# Reshaping a nanobody against a bacterial thioesterase domain

The target is a thioesterase domain-containing protein from Pseudomonadota, possibly just one domain of it: MTDQNLAAAFNDMNAPFAKMIGVKMTLVTKERLEAELLVTPDHCTVPATMHGGAMMAFADNMGGCGAFLNMPEGMMTTTVESKTNFLRPVPVGQKAFAVTEPVHIGKSLQVWKTEIRREDGKVAAIVTQTQMILAMRG

The starting binder is a 115-residue nanobody, numbered sequentially rather than by an antibody scheme: EVQLVESGGGLVQAGESLRLSCAASGSLGEILFMGWYRQPPGKQREGVAAIVFESQIRYAESVKGRFAISKANAKNTVYLQMNSLRPEDTAVYYCKVITSDDEYWGQGTQVTVSS

A model of the two together, with the target as the first chain:
């Protein structure tokens, strides 16, 4: 897949928050994004599993990137809603894998779905988020 | 055969501006990415600015607000306007283009910012 080069290019210019939490993009296209995140102790709650907030932060980056890549020229996006169903823990020391795809791409709103999976393939969280498309000032 | 040619580098004083250009010689397929990277002395090459999917612009945090990337599609040319230059911007600057079929790099242009 030649889109591996676009993932690397994205990682070379990561947003500060995505860099801080350790998001590594592995696939970047307009219709599908994939990433991984190594779960460190700093991502964890007390029982050494990935904090729910860290899962939310991971997914927020993914849906935001999807919306960014699909917004019309001269526009911007902002998150209106994000909802997470937490299904399974991700233990410290393991990677969490995100797959992000559009549910709806409209002129005024976009809806994106992210599934976060564990190394064993089981789903750890499902996130949907709504992005509003706004005119850029200036 | 496609070649990317950078120009516009040189020696400037801190606070001054430079404009880099990168033009493709030859025919490119569908362009997915046009961008600039730099390699400071003794360091690894790092991303600076890019246009993704024709219009989505990303910047490295260290240059945001000072550098501006733009393009001229009719000329297959990407530009980097570098304002308020600092000594730490000193590097060899490389142009990169990724198409649906292949990835291309320029040979680089030196930018040196003296204090």

The target's site is largely helical, with hydrophobic Leu6, Ala9, Phe10, Met13, Pro16, Phe68 and Leu69 alongside polar Asn5 and Asp12. Thr29 sits on a strand, and Lys30, Met71 and Glu73 in loops.

Every structure and outcome here comes from computation, with nothing measured in an assay. Each mutant is built from, and compared with, the best design so far, the incumbent.

## Ala50Ser/Arg58Tyr/Tyr59Phe

In the binder's CDR2, Ala50 touches target Met13, while Tyr59 has no consistent partner. Arg58 lies against target Phe10, Met13 and Phe68 and hydrogen-bonds to the Met13 backbone. What happens when all three change?

Computed binding goes down sharply, and the mutant cannot be placed reliably. A rigid ring may fit poorly where arginine bends, though any of the substitutions could be responsible.

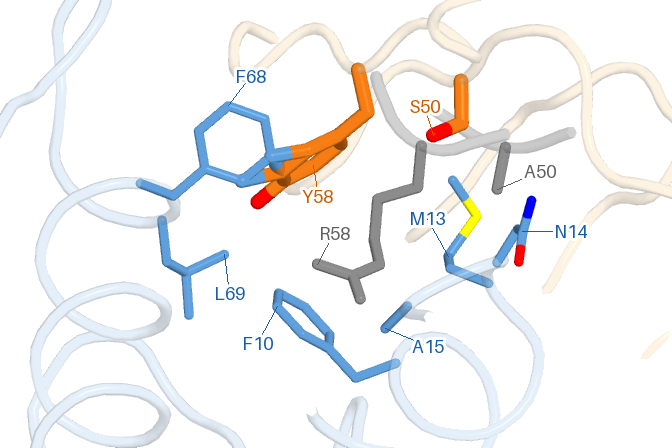
Arg58Tyr and Ala50Ser near target Phe10, Met13 and Phe68, with old side chains gray, new ones orange and target residues blue. Each close-up shows one of several predicted models, with close polar atoms joined by dashes; the description keeps to bonds found in a majority of the models.

## Arg58Pro

Can proline take over binder Arg58's place against target Phe10, Met13 and Phe68?

The substitution is predicted to impair binding and leaves the docking uncertain. Proline probably reaches too little of this hydrophobic patch, and may distort the binder's backbone.

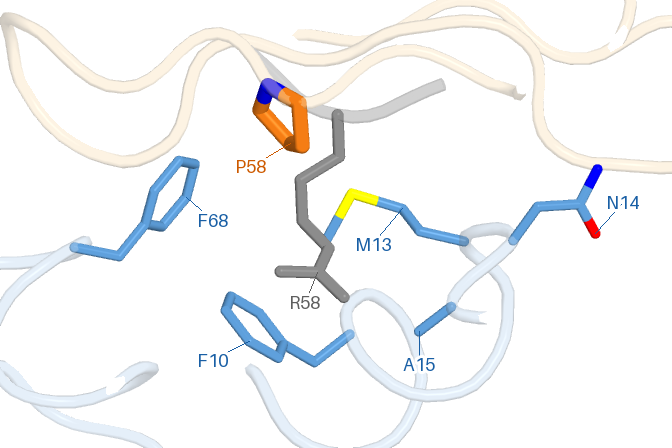
Arg58Pro beside target Phe10, Met13 and Phe68.

## Phe53Ile/Arg58Thr/Glu103Trp

The binder's Phe53, in CDR2, spans target Leu6, Thr29, Lys30 and Leu69. Its Glu103, in CDR3, hydrogen-bonds to target Asn5. How does replacing both, along with Arg58, turn out?

Predicted binding falls steeply, with no trustworthy complex. Shorter side chains at 53 and 58 plausibly leave hydrophobic surface uncovered, but their effects cannot be separated from the tryptophan's.

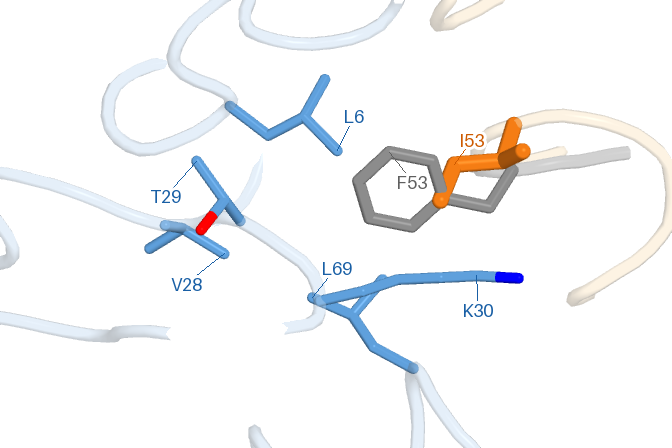
Phe53Ile beside target Leu6, Thr29, Lys30 and Leu69.

## Val52Ser/Phe53Val/Glu103Asp

Binder Val52 rests on target Leu69, which Phe53 also touches, and binder Glu103 reaches target Asn5. Do smaller residues suit these positions?

The mutant is predicted to impair binding severely, and no convincing arrangement emerges. Less nonpolar cover for target Leu69 is a likely contributor, though no substitution is isolated.

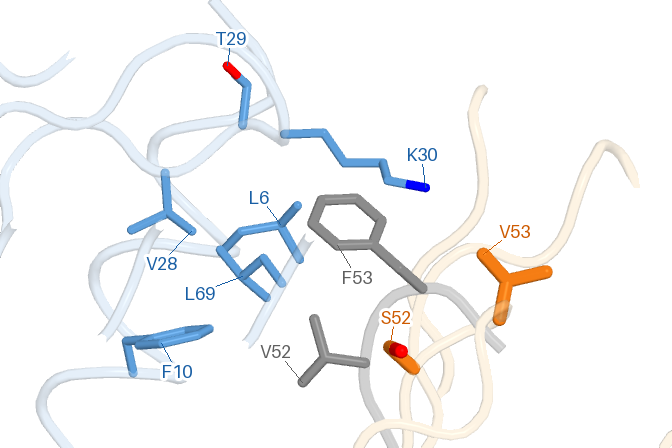
Phe53Val and Val52Ser, overlaid on the earlier design's pose, near target Leu6, Phe10 and Leu69.

## Phe33Trp

In the binder's CDR1, Phe33 sits against Leu6 and Ala9 on a target helix. What does a larger ring do here?

Computed binding goes up, and this mutant becomes the incumbent. Trp33 keeps the same partners, while binder Tyr37 and Ala50 lose their packing with target Met13. The contacts alone do not explain the gain; the broader ring may cover the helix better beside small Ala9.

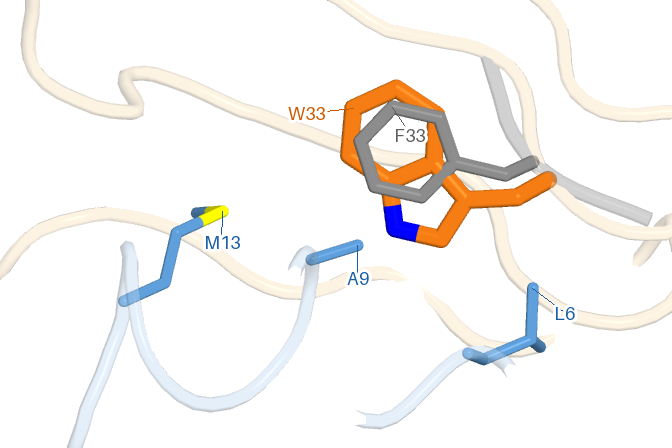
Phe33Trp beside target Leu6, Ala9 and Met13.

## Leu32Asn/Phe53Tyr/Ile98Leu

The binder's Leu32 (CDR1), Phe53 and Ile98 (CDR3) all meet target Leu6. How does it respond to new neighbors?

Binding is predicted to weaken. Binder Asn32 and Leu98 only graze Leu6, and Trp33 loses it. Tyr53 retains target Leu6, Lys30 and Leu69 but not Thr29. Binder Val52 gains target Phe68, but binder Glu30 comes near the like-charged target Asp3. A looser hydrophobic cluster around Leu6, perhaps with some repulsion, could account for the decline.

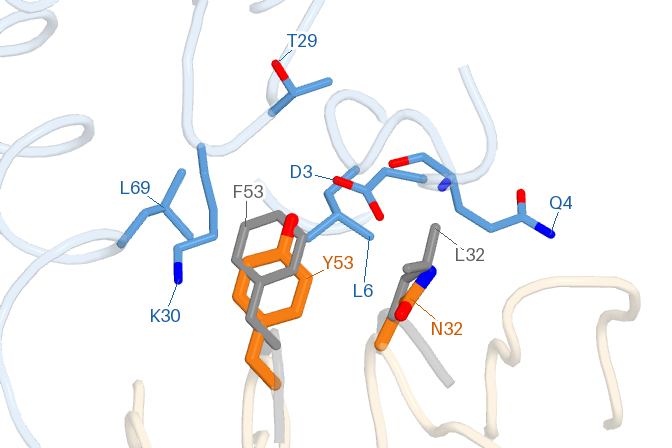
Phe53Tyr and Leu32Asn near target Asp3, Leu6, Lys30 and Leu69.

## Val52Lys

In the incumbent, binder Val52 touches target Phe10 and Leu69. Is a long, positively charged side chain at home here?

Computed binding drops heavily, and the nanobody finds no dependable position. Burying a charge among hydrophobic residues is probably costly, and nearby target Lys30 carries the same charge.

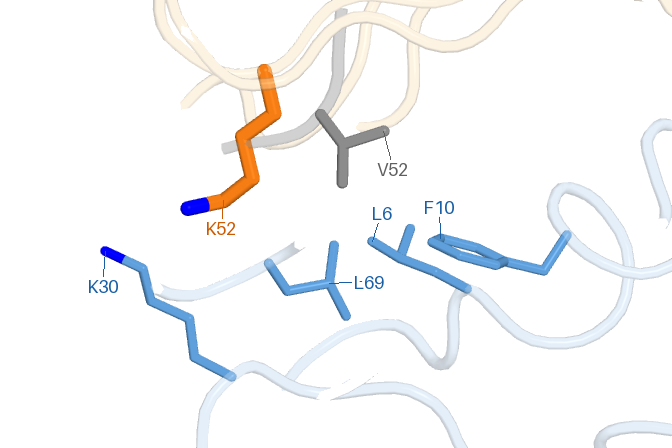
Val52Lys, overlaid on the earlier design's pose, near target Phe10, Lys30 and Leu69.

## Arg58Ser/Ile98Gly/Thr99Ser

Binder Arg58 now meets target Phe10 and Met13, Ile98 meets target Leu6, and Thr99 has no regular contact. What comes of trimming all three?

A large loss of binding is predicted, with no reliable model of the complex. Removing bulk from separate hydrophobic contacts is a plausible cause, and glycine may also loosen CDR3.

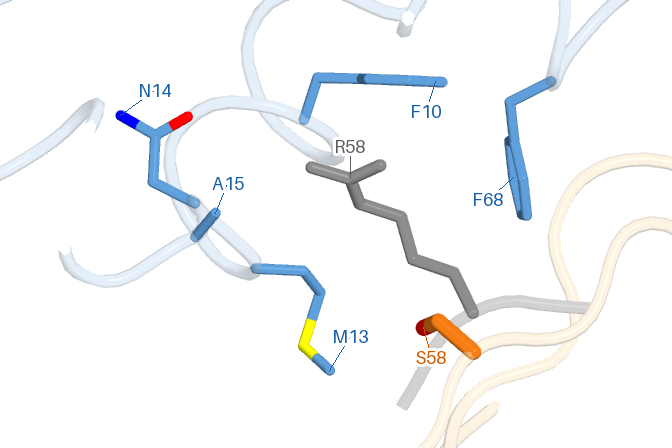
Arg58Ser beside target Phe10, Met13 and Phe68.

## Ala50Gln/Gln56Met/Arg58Phe

Binder Ala50 just brushes target Met13, which Arg58 also contacts. Binder Gln56, in CDR2, lies against target Phe68 and Met71 and hydrogen-bonds to the Met71 backbone. Does this CDR2 rearrangement suit the site?

Computed binding goes far down, and the placement is unresolved. Methionine cannot replace the glutamine's hydrogen bond, and the other substitutions might crowd target Met13; their shares are unknown.

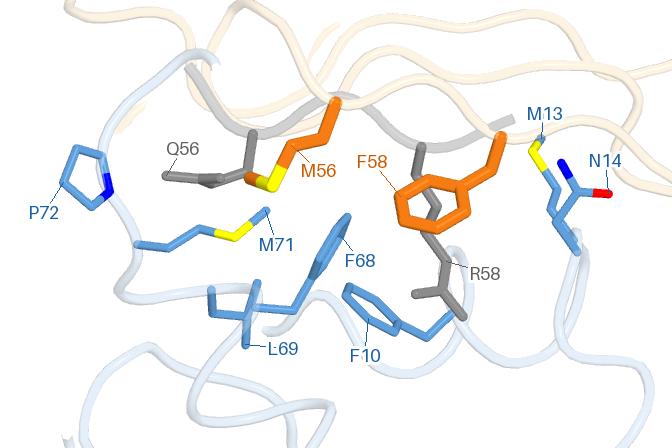
Gln56Met and Arg58Phe near target Phe10, Met13, Phe68 and Met71.

## Trp33Phe/Val52Ile/Asp101Asn

Binder Trp33 covers target Leu6 and Ala9, Val52 touches target Phe10 and Leu69, and Asp101 in CDR3 has no stable partner. What if phenylalanine returns alongside two conservative substitutions?

Predicted binding is essentially unchanged, so the incumbent stays. Phe33 keeps target Leu6 and Ala9, Ile52 keeps only Phe10, and Asn101 remains unengaged. Binder Ala50 regains target Met13 as Gln56 loses its packing with target Met71. The other substitutions may offset the smaller ring, so tryptophan's advantage could depend on context.

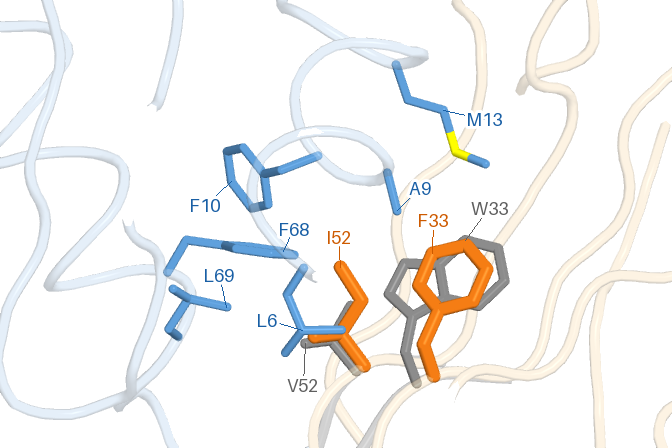
Trp33Phe and Val52Ile near target Leu6, Ala9, Phe10 and Leu69.

## Trp33Val

Would valine serve in place of binder Trp33, against target Leu6 and Ala9?

This is predicted to impair binding greatly, leaving no credible docking. Valine is hydrophobic but probably too short to cover the helix as either aromatic ring does.

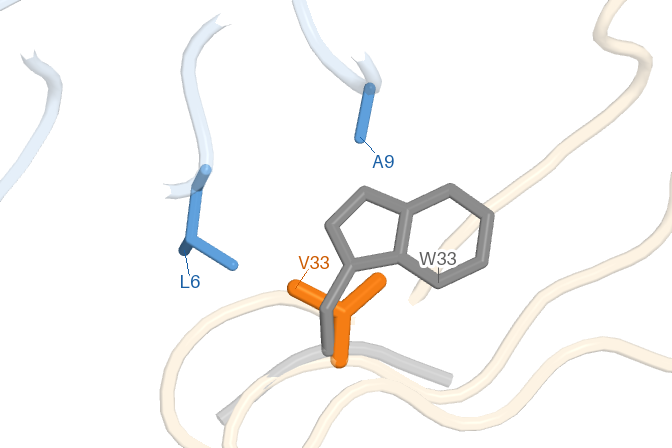
Trp33Val, overlaid on the earlier design's pose, beside target Leu6 and Ala9.

## Ser55Thr/Arg58Leu/Tyr59Leu

In the binder's CDR2, Ser55 touches target Glu73 and Tyr59 skims target Met13. Arg58 contacts target Phe10 and Met13, including its backbone hydrogen bond. What do threonine and two leucines make of this?

The combination is predicted to improve binding and becomes the incumbent. Thr55 and Leu59 keep their predecessors' contacts, while Leu58 gives up the hydrogen bond and nestles against target Phe10, Met13 and Phe68. Binder Trp33 extends to Phe10 and Met13, and framework Gly47 forms a backbone-to-backbone hydrogen bond with target Asp12. Leucine may fill the hydrophobic patch while letting the nanobody sit closer, but the credit belongs to the trio.

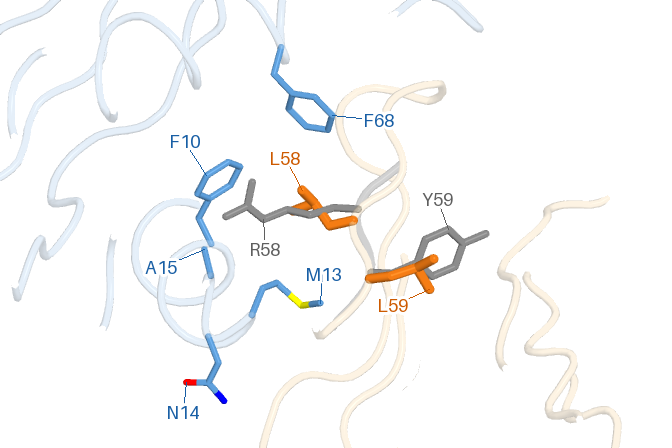
Arg58Leu and Tyr59Leu near target Phe10, Met13 and Phe68.

## Leu32Arg/Ile98Arg/Asp101Ser

Binder Leu32 touches target Leu6, Ile98 touches target Asn5 and Leu6, and Asp101 lightly meets target Thr2. How do two arginines and a serine fare?

Computed binding plunges, and the complex cannot be modelled with confidence. Surrounding target Leu6 with charges is the likeliest problem, although no substitution is tested alone.

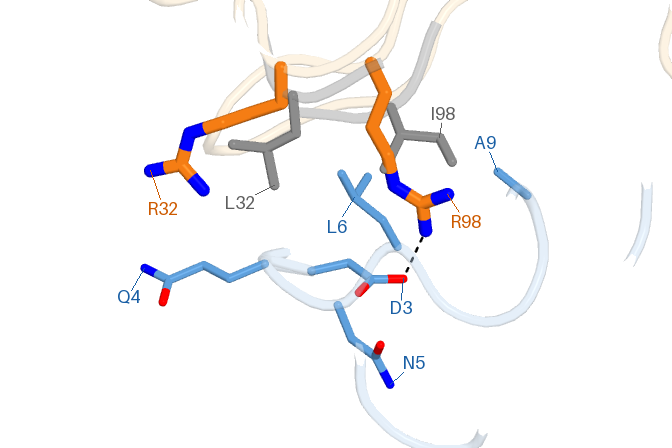
Ile98Arg and Leu32Arg near target Asp3, Asn5 and Leu6.

## Thr55Tyr/Leu58Phe/Asp101Tyr

Binder Thr55 contacts target Glu73, Leu58 sits among target Phe10, Met13 and Phe68, and Asp101 is at the fringe by target Thr2. What follows from making each aromatic?

The mutant is predicted to impair binding substantially. Tyr55 and Phe58 keep the same partners, Tyr101 finds none, and binder Ile98 gains target Gln4. However, binder Trp33 loses target Leu6, Val52 loses target Leu69, and Gly47 loses its bond to target Asp12. The added bulk may shift the nanobody, preserving local contacts at the expense of others.

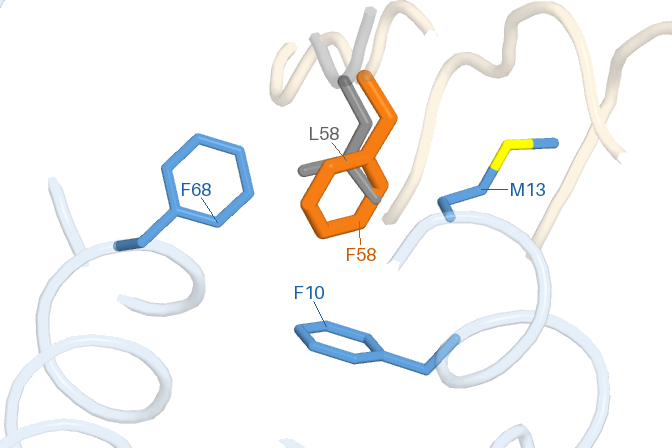
Leu58Phe beside target Phe10, Met13 and Phe68.

## Asp102Leu

The binder's Asp102, in CDR3, has only glancing contact with target Thr2. Does a hydrophobic replacement matter?

Computed binding holds about level, and the incumbent is retained. Leu102 has no lasting partner, while binder Ser100 gains a backbone hydrogen bond with target Thr2. The position is probably too peripheral to count for much.

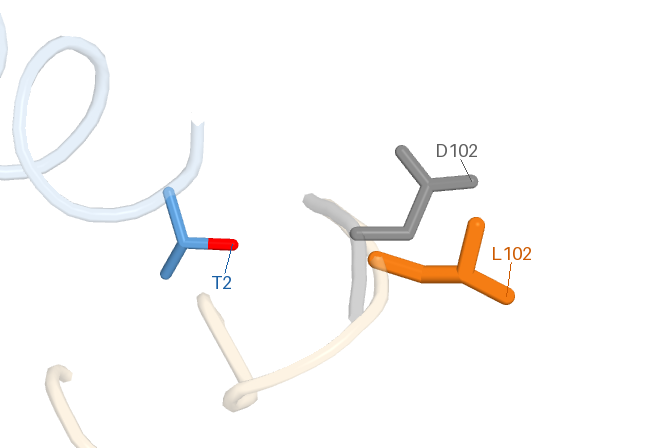
Asp102Leu near target Thr2.

## The resulting design

The best design overall carries Phe33Trp/Ser55Thr/Arg58Leu/Tyr59Leu: EVQLVESGGGLVQAGESLRLSCAASGSLGEILWMGWYRQPPGKQREGVAAIVFETQILLAESVKGRFAISKANAKNTVYLQMNSLRPEDTAVYYCKVITSDDEYWGQGTQVTVSS

Its predicted binding is far better than the starting nanobody's, with moderate confidence in the modelled interface.

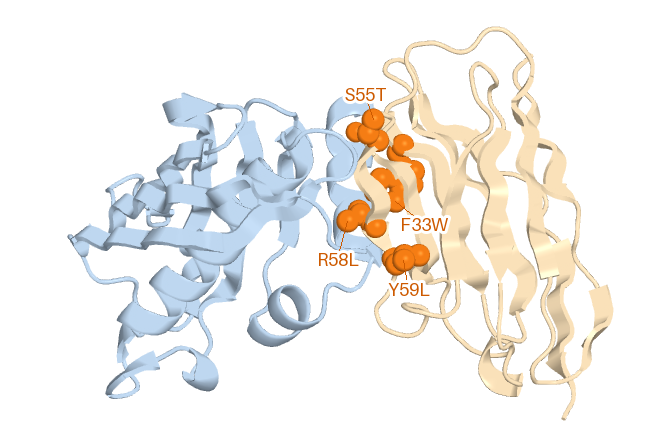
The whole final complex, with the target pale blue, the binder pale orange and side chains that differ from the start as orange spheres.

## What this target wants from a binder

The predictions favor well-fitted hydrophobic cover over the target's helices. Binder position 33 needs an aromatic ring, preferably tryptophan, across target Leu6, Ala9, Phe10 and Met13. Position 52 suits valine, or perhaps isoleucine, near target Phe10 and Leu69. At 58, leucine against target Phe10, Met13 and Phe68 does best, though it is seen only with Thr55 and Leu59.

Combined substitutions suggest keeping binder Leu32, Phe53 and Ile98 around target Leu6, and Gln56 for its hydrogen bond to the target's Met71 backbone. Framework Tyr37 and Gly47, never varied, hydrogen-bond to target Asp12.

The predictions argue against valine at binder position 33, lysine at 52 and proline at 58. Less directly, they discourage charges beside target Leu6 and small or aromatic residues at 58. Added hydrophobicity at peripheral binder position 102 brings no computed benefit.